# Substitutions in an antibody Fv against acyl-CoA thioester hydrolase

A phenylalanine on a surface loop marked this site on an acyl-CoA thioester hydrolase from Pseudomonadota, beside strands that mixed leucines with charged side chains. All structures and binding outcomes below came from computation, and none was measured.

Target sequence: MNDFCYKCRVYYEHTDAGGVVYHGRYVNFFDQARTEWLRYHGLEQNQMRREAGVLLVVHGIQIDYLQPAFLDDELLIDCRVKSHSGVRMVLVQSIRIADKLIAKAEVTVVSVNDQRFKPMRFPTRYLNKLIGQND

Starting Fv: VH: EVQLVESGGGVVQPGGSLRLSCAASGFTFSKSYMSWIRQAPGKGLEWVSGIYVKWDEAYYRDSVKGRFTISRDNSRKTLYLQMNSLRAEDTAVYYCARSEYSFSGPYPFDYWGQGTTVTVSS VL: DIVMTQTPLSLPVTPGEPASISCRSNQDLGRSHRIEFLEWYLQKPGQSPRLLIYKASNRASGVPDRFSGSGAGTDFTLRISRVEAEDVGVYYCMQNLHILPTFGQGTKVDIK

Co-folded model of the target and the binder:
Amino acid sequence: MNDFCYKCRVYYEHTDAGGVVYHGRYVNFFDQARTEWLRYHGLEQNQMRREAGVLLVVHGIQIDYLQPAFLDDELLIDCRVKSHSGVRMVLVQSIRIADKLIAKAEVTVVSVNDQRFKPMRFPTRYLNKLIGQND
Amino acid sequence: EVQLVESGGGVVQPGGSLRLSCAASGFTFSKSYMSWIRQAPGKGLEWVSGIYVKWDEAYYRDSVKGRFTISRDNSRKTLYLQMNSLRAEDTAVYYCARSEYSFSGPYPFDYWGQGTTVTVSS
Amino acid sequence: DIVMTQTPLSLPVTPGEPASISCRSNQDLGRSHRIEFLEWYLQKPGQSPRLLIYKASNRASGVPDRFSGSGAGTDFTLRISRVEAEDVGVYYCMQNLHILPTFGQGTKVDIK
């Protein structure tokens, strides 16, 4: 069961002069949430690099903007694995204010070797932590 | 041209079920927020349920939550409303309505179907 | 729920006269200096509703300029500068701030 939720507050630095969250900030919010999602599952980039020589890099992101967010809103951001195969994972992330969906993202990440940045298989023991399989 | 055509209305006894359909054409169905809005005889408009078609993210008015299920079939470009445990107060014309969404906020219901009538009577 | 209250509920008019409909909400519908999440719809007799005004003051495509919307916060007004016979029907305001939108009770505009 994935109970992960990253919380952050919208501050002036995130907004335009009218207090509306700027487009580019959503990429950062999703990225911060993915970082904390890995940490929540006991995975940190530096640790995976040291232990298995592997990094996760973003290959692409698609964001649907559904509702605006404003100064002082509390954003609730999730992350889950939609699909995986070999060196790729597709992640789905949502941003909510309370139960209202604000934005949705699909993120394609690729596992790469930390020395040459060539694709390599994401270790099964790591993947199992992210999809909730214990063995 | 945008078209929304509702169907599936009829007469049913209290406690019964009906499934409404809304066939959509003339726009990108998967990129829409689609809603059901109803109007009881001689009464005003009431929003019932809506769905972000692409993400299958649904919302319901409290009075229908647990009894009604909104859904869609993207390949058929069709919106559905499964109505269970129907009550007399669910008697209404049910409209299908479209809105788009963008970074600047939700767009209004800019296209409506002609409606389909649901009558719940013993 | 955000409660939307329209006044009057019935508005008899003579063609060529102005008309005005009030809509009040129990919550502030603005979240930004530039955006009020309030819409107006018209339902002519025997027809489906049609969008007139969105974000309090913007006319939808094809809506005559005799229709105008104004207001902010909790108080909003729809004005018809010169009523025409084709304007009869029921006018609804709707808040679009909350994910669960709510309509006013409707104002029936009718020829005297």

Numbering ran sequentially along each chain, without an antibody scheme. Binder residues are labelled heavy or light. Each step was made on the baseline, the best design up to that point.

## Step 1: heavy K54T/W55T/S102G, light L97W

In CDR-H2, heavy K54 formed a salt bridge with target D64, while heavy W55 hydrogen-bonded to D64 and lay against target D64, K104 and E106. Heavy S102 grazed target Y65 and L66, and light L97 grazed target K100. The set was predicted to impair binding severely. No reliable pose emerged, so the lost CDR-H2 contacts were only a plausible cause.

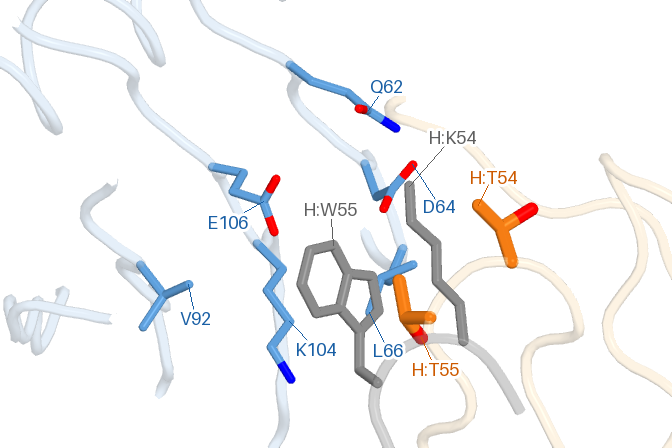
Heavy K54T/W55T near target D64, K104 and E106, with old side chains gray, new ones orange and target residues blue. Each close-up shows one of several predicted models, with close polar atoms joined by dashes; the text follows the consensus of the predictions, so the two can differ.

## Step 2: heavy W55Q/Y101N/F103S/P106Q

Besides heavy W55, this changed CDR-H3, where heavy Y101 rested on target L66, heavy P106 on target Q67, and heavy F103 among target V20, V21, Y22, H23, Y26 and Y65. The substitutions were predicted to destabilize the complex greatly. The Fv could not be placed with confidence, probably because so much nonpolar surface had become polar.

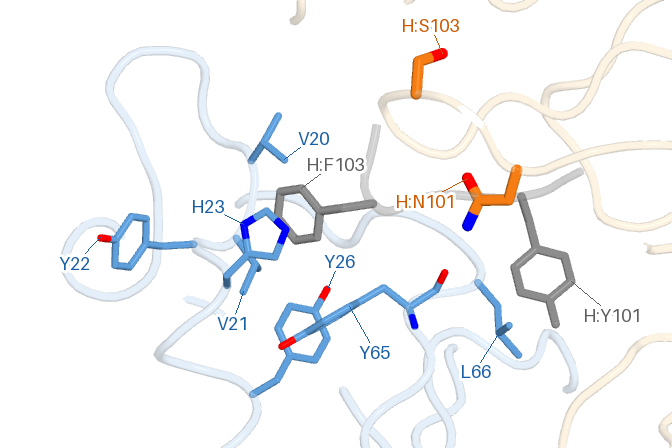
Heavy Y101N/F103S, overlaid on the earlier pose, near target H23, Y26, Y65 and L66.

## Step 3: heavy W55H

Here only the tryptophan over target D64, K104 and E106 was replaced. This was predicted to impair binding sharply, leaving no dependable pose. Histidine is aromatic and can hydrogen-bond, but it is smaller and more polar, which suggested that the position needed a hydrophobic face.

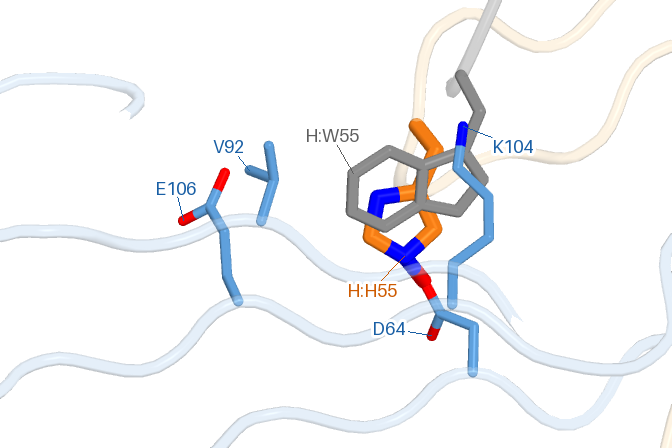
Heavy W55H with target D64, V92, K104 and E106.

## Step 4: heavy Y52L, light L97I

Heavy Y52 in CDR-H2 sat against target L66 and L101 and hydrogen-bonded to target Q67. Light L97 in CDR-L3 only just reached target K100. A large destabilization was predicted, with no settled pose. Leucine lacks both the ring and the hydroxyl, making heavy Y52L the likelier cause, although it was not tested alone.

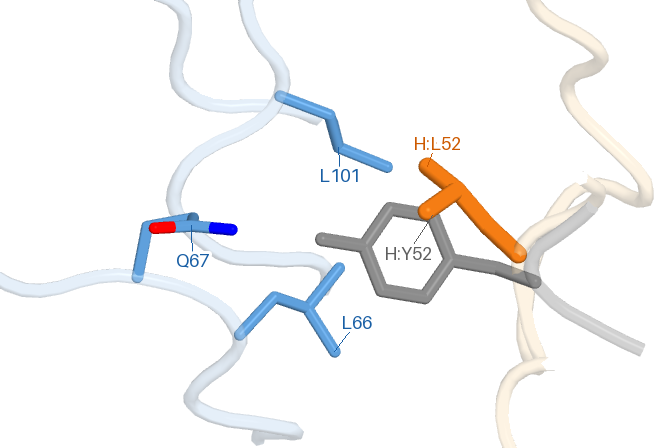
Heavy Y52L, overlaid on the earlier pose, with target L66, Q67 and L101.

## Step 5: heavy K54Y, light I99E

Heavy K54 paired with target D64, and light I99 leaned on target K100. Together the substitutions were predicted to impair binding badly. A glutamate might have paired with that target lysine, but there was no trustworthy pose to inspect. As in step 1, removing the positive charge beside target D64 may have contributed.

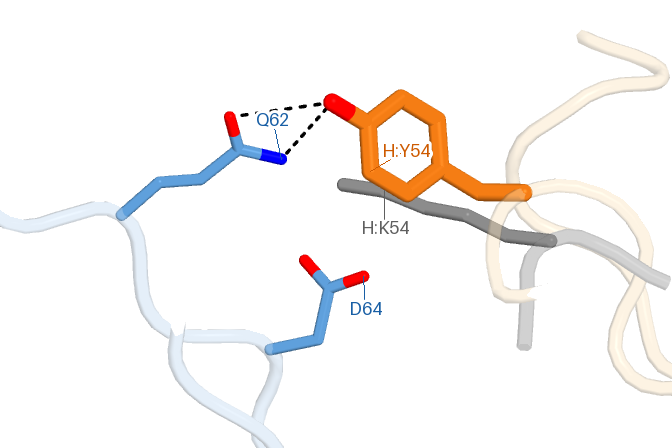
Heavy K54Y beside target Q62 and D64.

## Step 6: heavy F103L, light R34S

Heavy F103 occupied the aromatic patch around target H23, and light R34 in CDR-L1 formed a salt bridge with target D16. Predicted binding was essentially unchanged, and the starting design remained the baseline. The leucine still met target H23, Y26 and Y65, while the serine made no lasting contact. Neither the ring nor that salt bridge appeared essential.

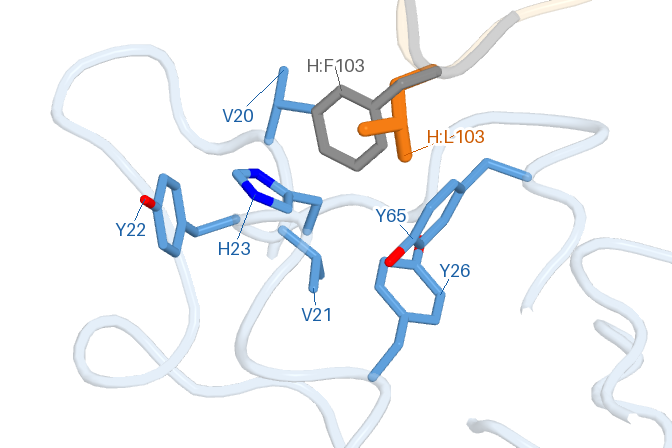
Heavy F103L among target V20, V21, Y22, H23, Y26 and Y65.

## Step 7: heavy G105M, light I99E

Heavy G105 in CDR-H3 brushed target P68, and light I99 lay on target K100. This pair was predicted to destabilize the complex, and the pose became uncertain. Methionine may have crowded the loop, or glutamate may have cost nonpolar contact, but the two effects could not be separated.

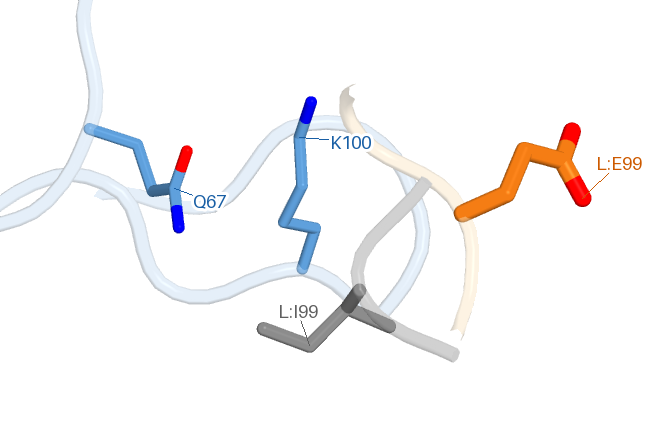
Light I99E, overlaid on the earlier pose, near target Q67 and K100.

## Step 8: light I99Y

The same isoleucine against target K100 was now changed alone. The substitution was predicted to leave binding much as it was, and it was not kept. Tyrosine held the K100 contact and added a hydrogen bond to target D99. That bond may have gained little over bonding to water.

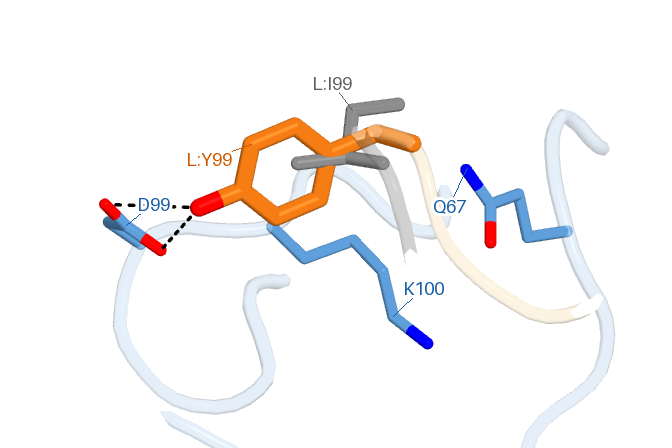
Light I99Y with target Q67, D99 and K100.

## Step 9: heavy Y52F/W55V/S102A, light F37M

Heavy Y52 and W55 hydrogen-bonded to target Q67 and D64 respectively, heavy S102 skimmed target Y65 and L66, and light F37 pressed on the loop phenylalanine, target F70. Binding was predicted to be heavily impaired, with no credible pose. Given step 3, losing the ring at heavy 55 could have been enough, so little could be said of the other substitutions.

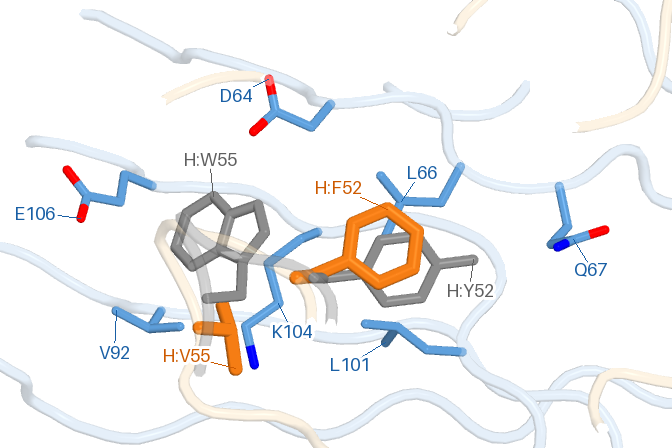
Heavy Y52F/W55V, overlaid on the earlier pose, near target D64, L66, Q67 and K104.

## Step 10: heavy F103M/Y107D, light L97F/H98R

Heavy F103 filled the patch around target H23, and light L97 grazed target K100. Neither heavy Y107 nor light H98 had a consistent partner on the target. The combination was predicted to improve binding and became the baseline.

Light R98 formed a salt bridge with target D73, hydrogen-bonded to the backbone of target P68 and lay against target F70 and K100. Light F97 and H33 also reached F70, while light R31 left it. Heavy M103 kept target H23 and Y65, heavy Y59 gained target K100, and heavy D107 made no steady contact. Arginine suited this loop because it can supply charge, hydrogen bonds and a flat packing surface at once. The new CDR-L3 contacts were the likely benefit, though no substitution was isolated.

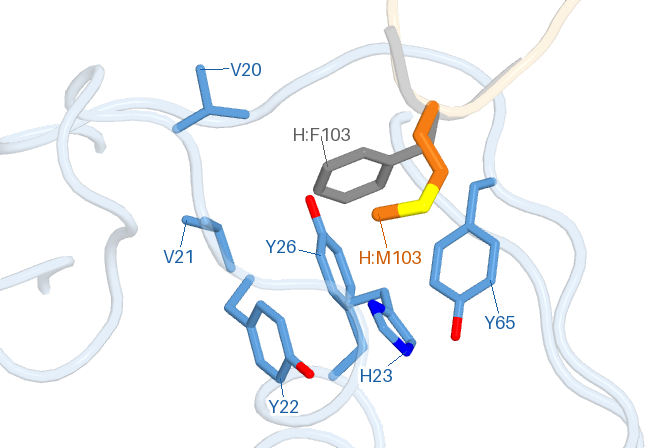
Heavy F103M among target V20, V21, Y22, H23, Y26 and Y65.

## Step 11: light H33M

In the new baseline, light H33 in CDR-L1 rested on target F70. The predicted stability of the complex hardly moved, so histidine stayed. Methionine only brushed target G18, and heavy K54 lost its packing against target D64. The histidine contact seemed dispensable, perhaps because other residues already covered target F70.

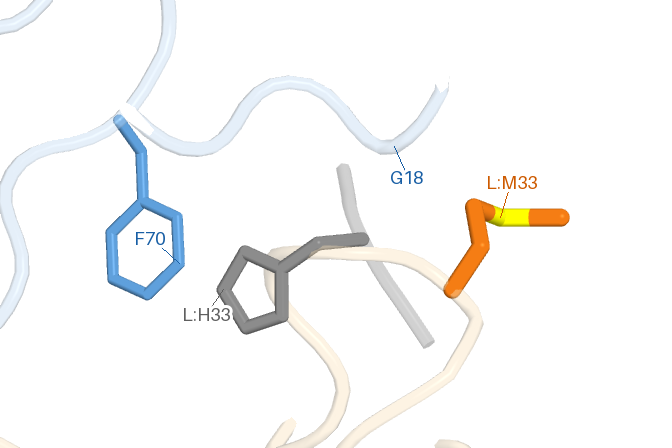
Light H33M with target G18 and F70.

## Step 12: heavy Y101W/P106L

Heavy Y101 lay on target L66, and heavy P106 now touched target L66 and Q67 only lightly. The pair was predicted to stabilize the complex, and both were carried forward.

Tryptophan stayed on target L66, and leucine grazed target Q67. Farther away, light R31 and S32 replaced light H33 on target F70, light R34 regained its salt bridge to target D16, and heavy W55 lost target E106. The local contacts did not explain the gain, though a broader ring or a loop freed from proline might have seated the Fv better.

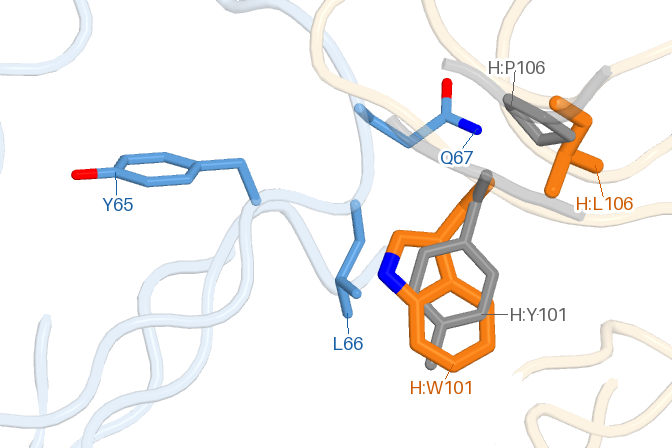
Heavy Y101W/P106L beside target Y65, L66 and Q67.

## Step 13: light R98T

Light R98 engaged the target loop region through the P68 backbone, the F70 ring and the D73 carboxylate. Threonine was predicted to impair binding and was discarded. It made only glancing contact with target D99 and K100, and the pose shifted. Heavy E57 and Y59 left target L101 and gained bonds to target K104 and R96 respectively. This supported the idea that the long, charged arginine anchored the Fv.

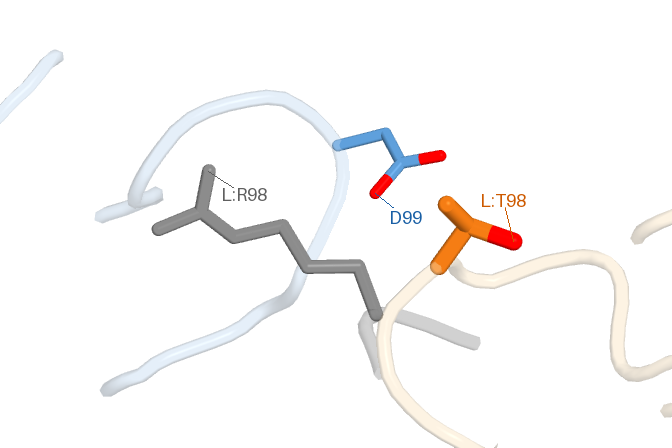
Light R98T near target D99, with the earlier binder overlaid on the new pose.

## Step 14: heavy S102F

Heavy S102 lay just within reach of target Y65, L66 and Q67. Destabilization was predicted, and serine was retained. Despite its size, phenylalanine only skimmed target Y65 and L66, while light F37 gained target P68. These contacts offered no clear explanation, but the bulk may have strained CDR-H3.

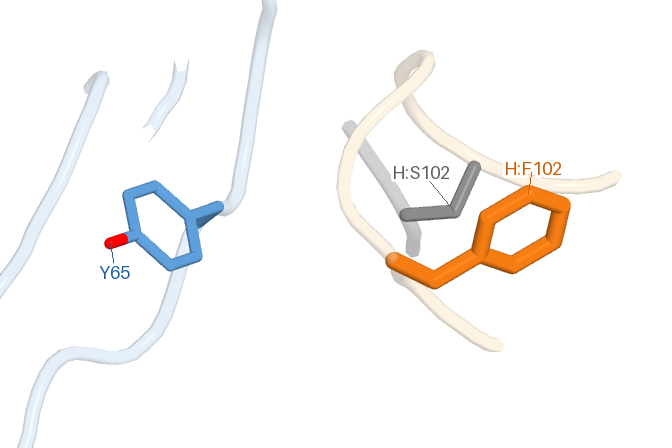
Heavy S102F beside target Y65.

## Step 15: heavy E57W

Heavy E57 in CDR-H2 formed a salt bridge with target R96 and rested on target L101. The substitution was predicted to destabilize the complex severely, and no reliable pose remained. It probably removed a useful charge pair while forcing a large ring against the target strands.

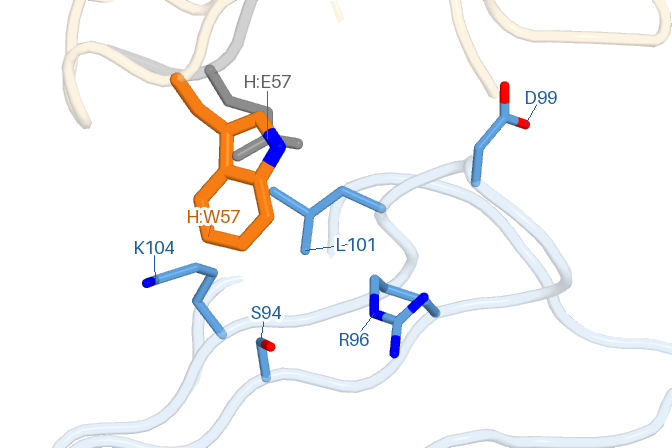
Heavy E57W with target R96, D99, L101 and K104.

## Step 16: heavy W55H/S104L/G105S, light R34N

Heavy W55 covered target D64 and K104, heavy S104 grazed target P68, and heavy G105 brushed target L66 through P68. Light R34 paired with target D16. The set was predicted to impair binding greatly, without a clear pose. Heavy W55H had done the same alone in step 3 and may again have been responsible.

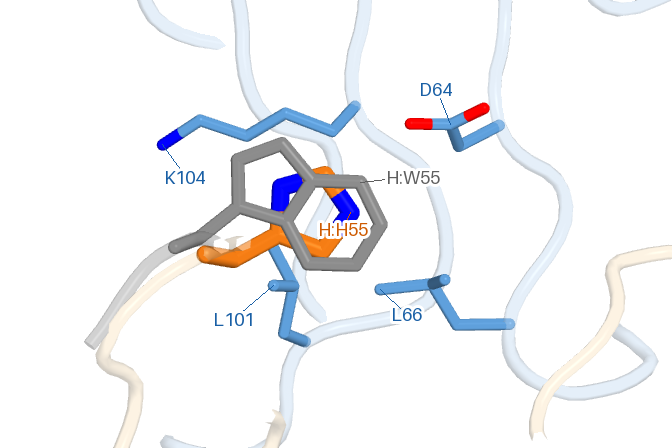
Heavy W55H, overlaid on the earlier pose, with target D64, L66, L101 and K104.

## Step 17: heavy W55F

In this baseline, heavy W55 lay against target D64 and K104 without its original hydrogen bond. Phenylalanine was predicted to improve binding and was kept. It preserved both contacts and added target L66. Set beside histidine, and the mixed variants carrying threonine, glutamine or valine, this suggested that a hydrophobic aromatic ring mattered more than hydrogen bonding.

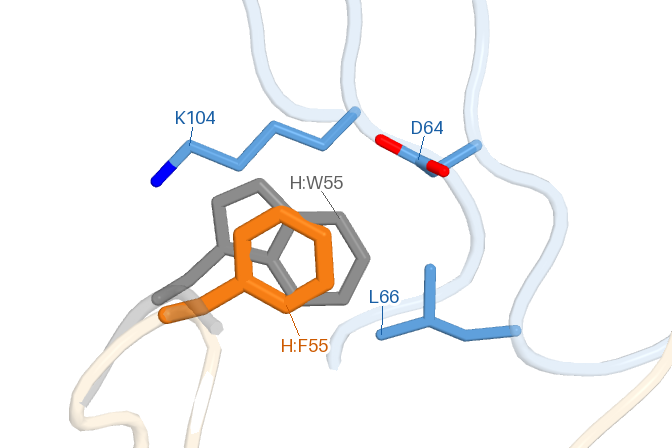
Heavy W55F with target D64, L66 and K104.

## The resulting design

The best design came from step 17 and carried heavy W55F/Y101W/F103M/P106L/Y107D and light L97F/H98R. It was predicted to bind far better than the starting Fv, with a confidently modelled interface.

Final Fv: VH: EVQLVESGGGVVQPGGSLRLSCAASGFTFSKSYMSWIRQAPGKGLEWVSGIYVKFDEAYYRDSVKGRFTISRDNSRKTLYLQMNSLRAEDTAVYYCARSEWSMSGLDPFDYWGQGTTVTVSS VL: DIVMTQTPLSLPVTPGEPASISCRSNQDLGRSHRIEFLEWYLQKPGQSPRLLIYKASNRASGVPDRFSGSGAGTDFTLRISRVEAEDVGVYYCMQNFRILPTFGQGTKVDIK

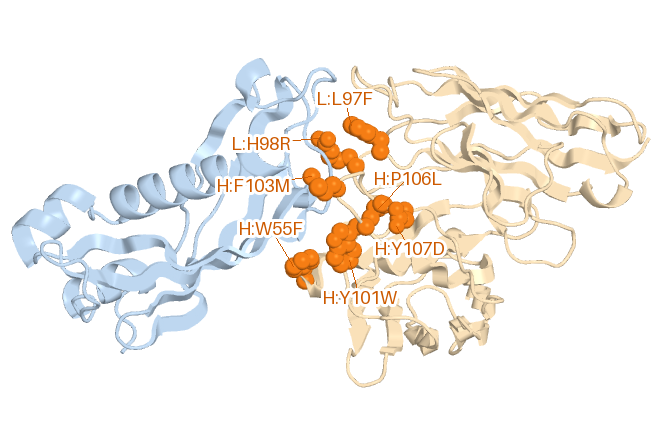
The final complex, with the target pale blue, the binder pale orange and side chains that differ from the start as orange spheres.

## What this target wanted from a binder

Against the target strands, the predictions favored a hydrophobic ring at heavy 55, preferably phenylalanine, and a glutamate at heavy 57 facing target R96. Heavy K54 opposite target D64 and heavy Y52 at target L66 and Q67 also looked worth keeping, though they were changed only in combinations.

Around target F70, they favored arginine at light 98, reaching target D73 and the P68 backbone, with aromatic neighbors at light 37 and 97. In CDR-H3, the preferred designs had a large ring at heavy 101 and a nonpolar side chain, not necessarily aromatic, at heavy 103.

The predictions argued against small or polar residues at heavy 55, bulky rings at heavy 57 or 102, and a short side chain at light 98. Light 99 accepted isoleucine or tyrosine, whereas glutamate there appeared only in combinations predicted to impair binding.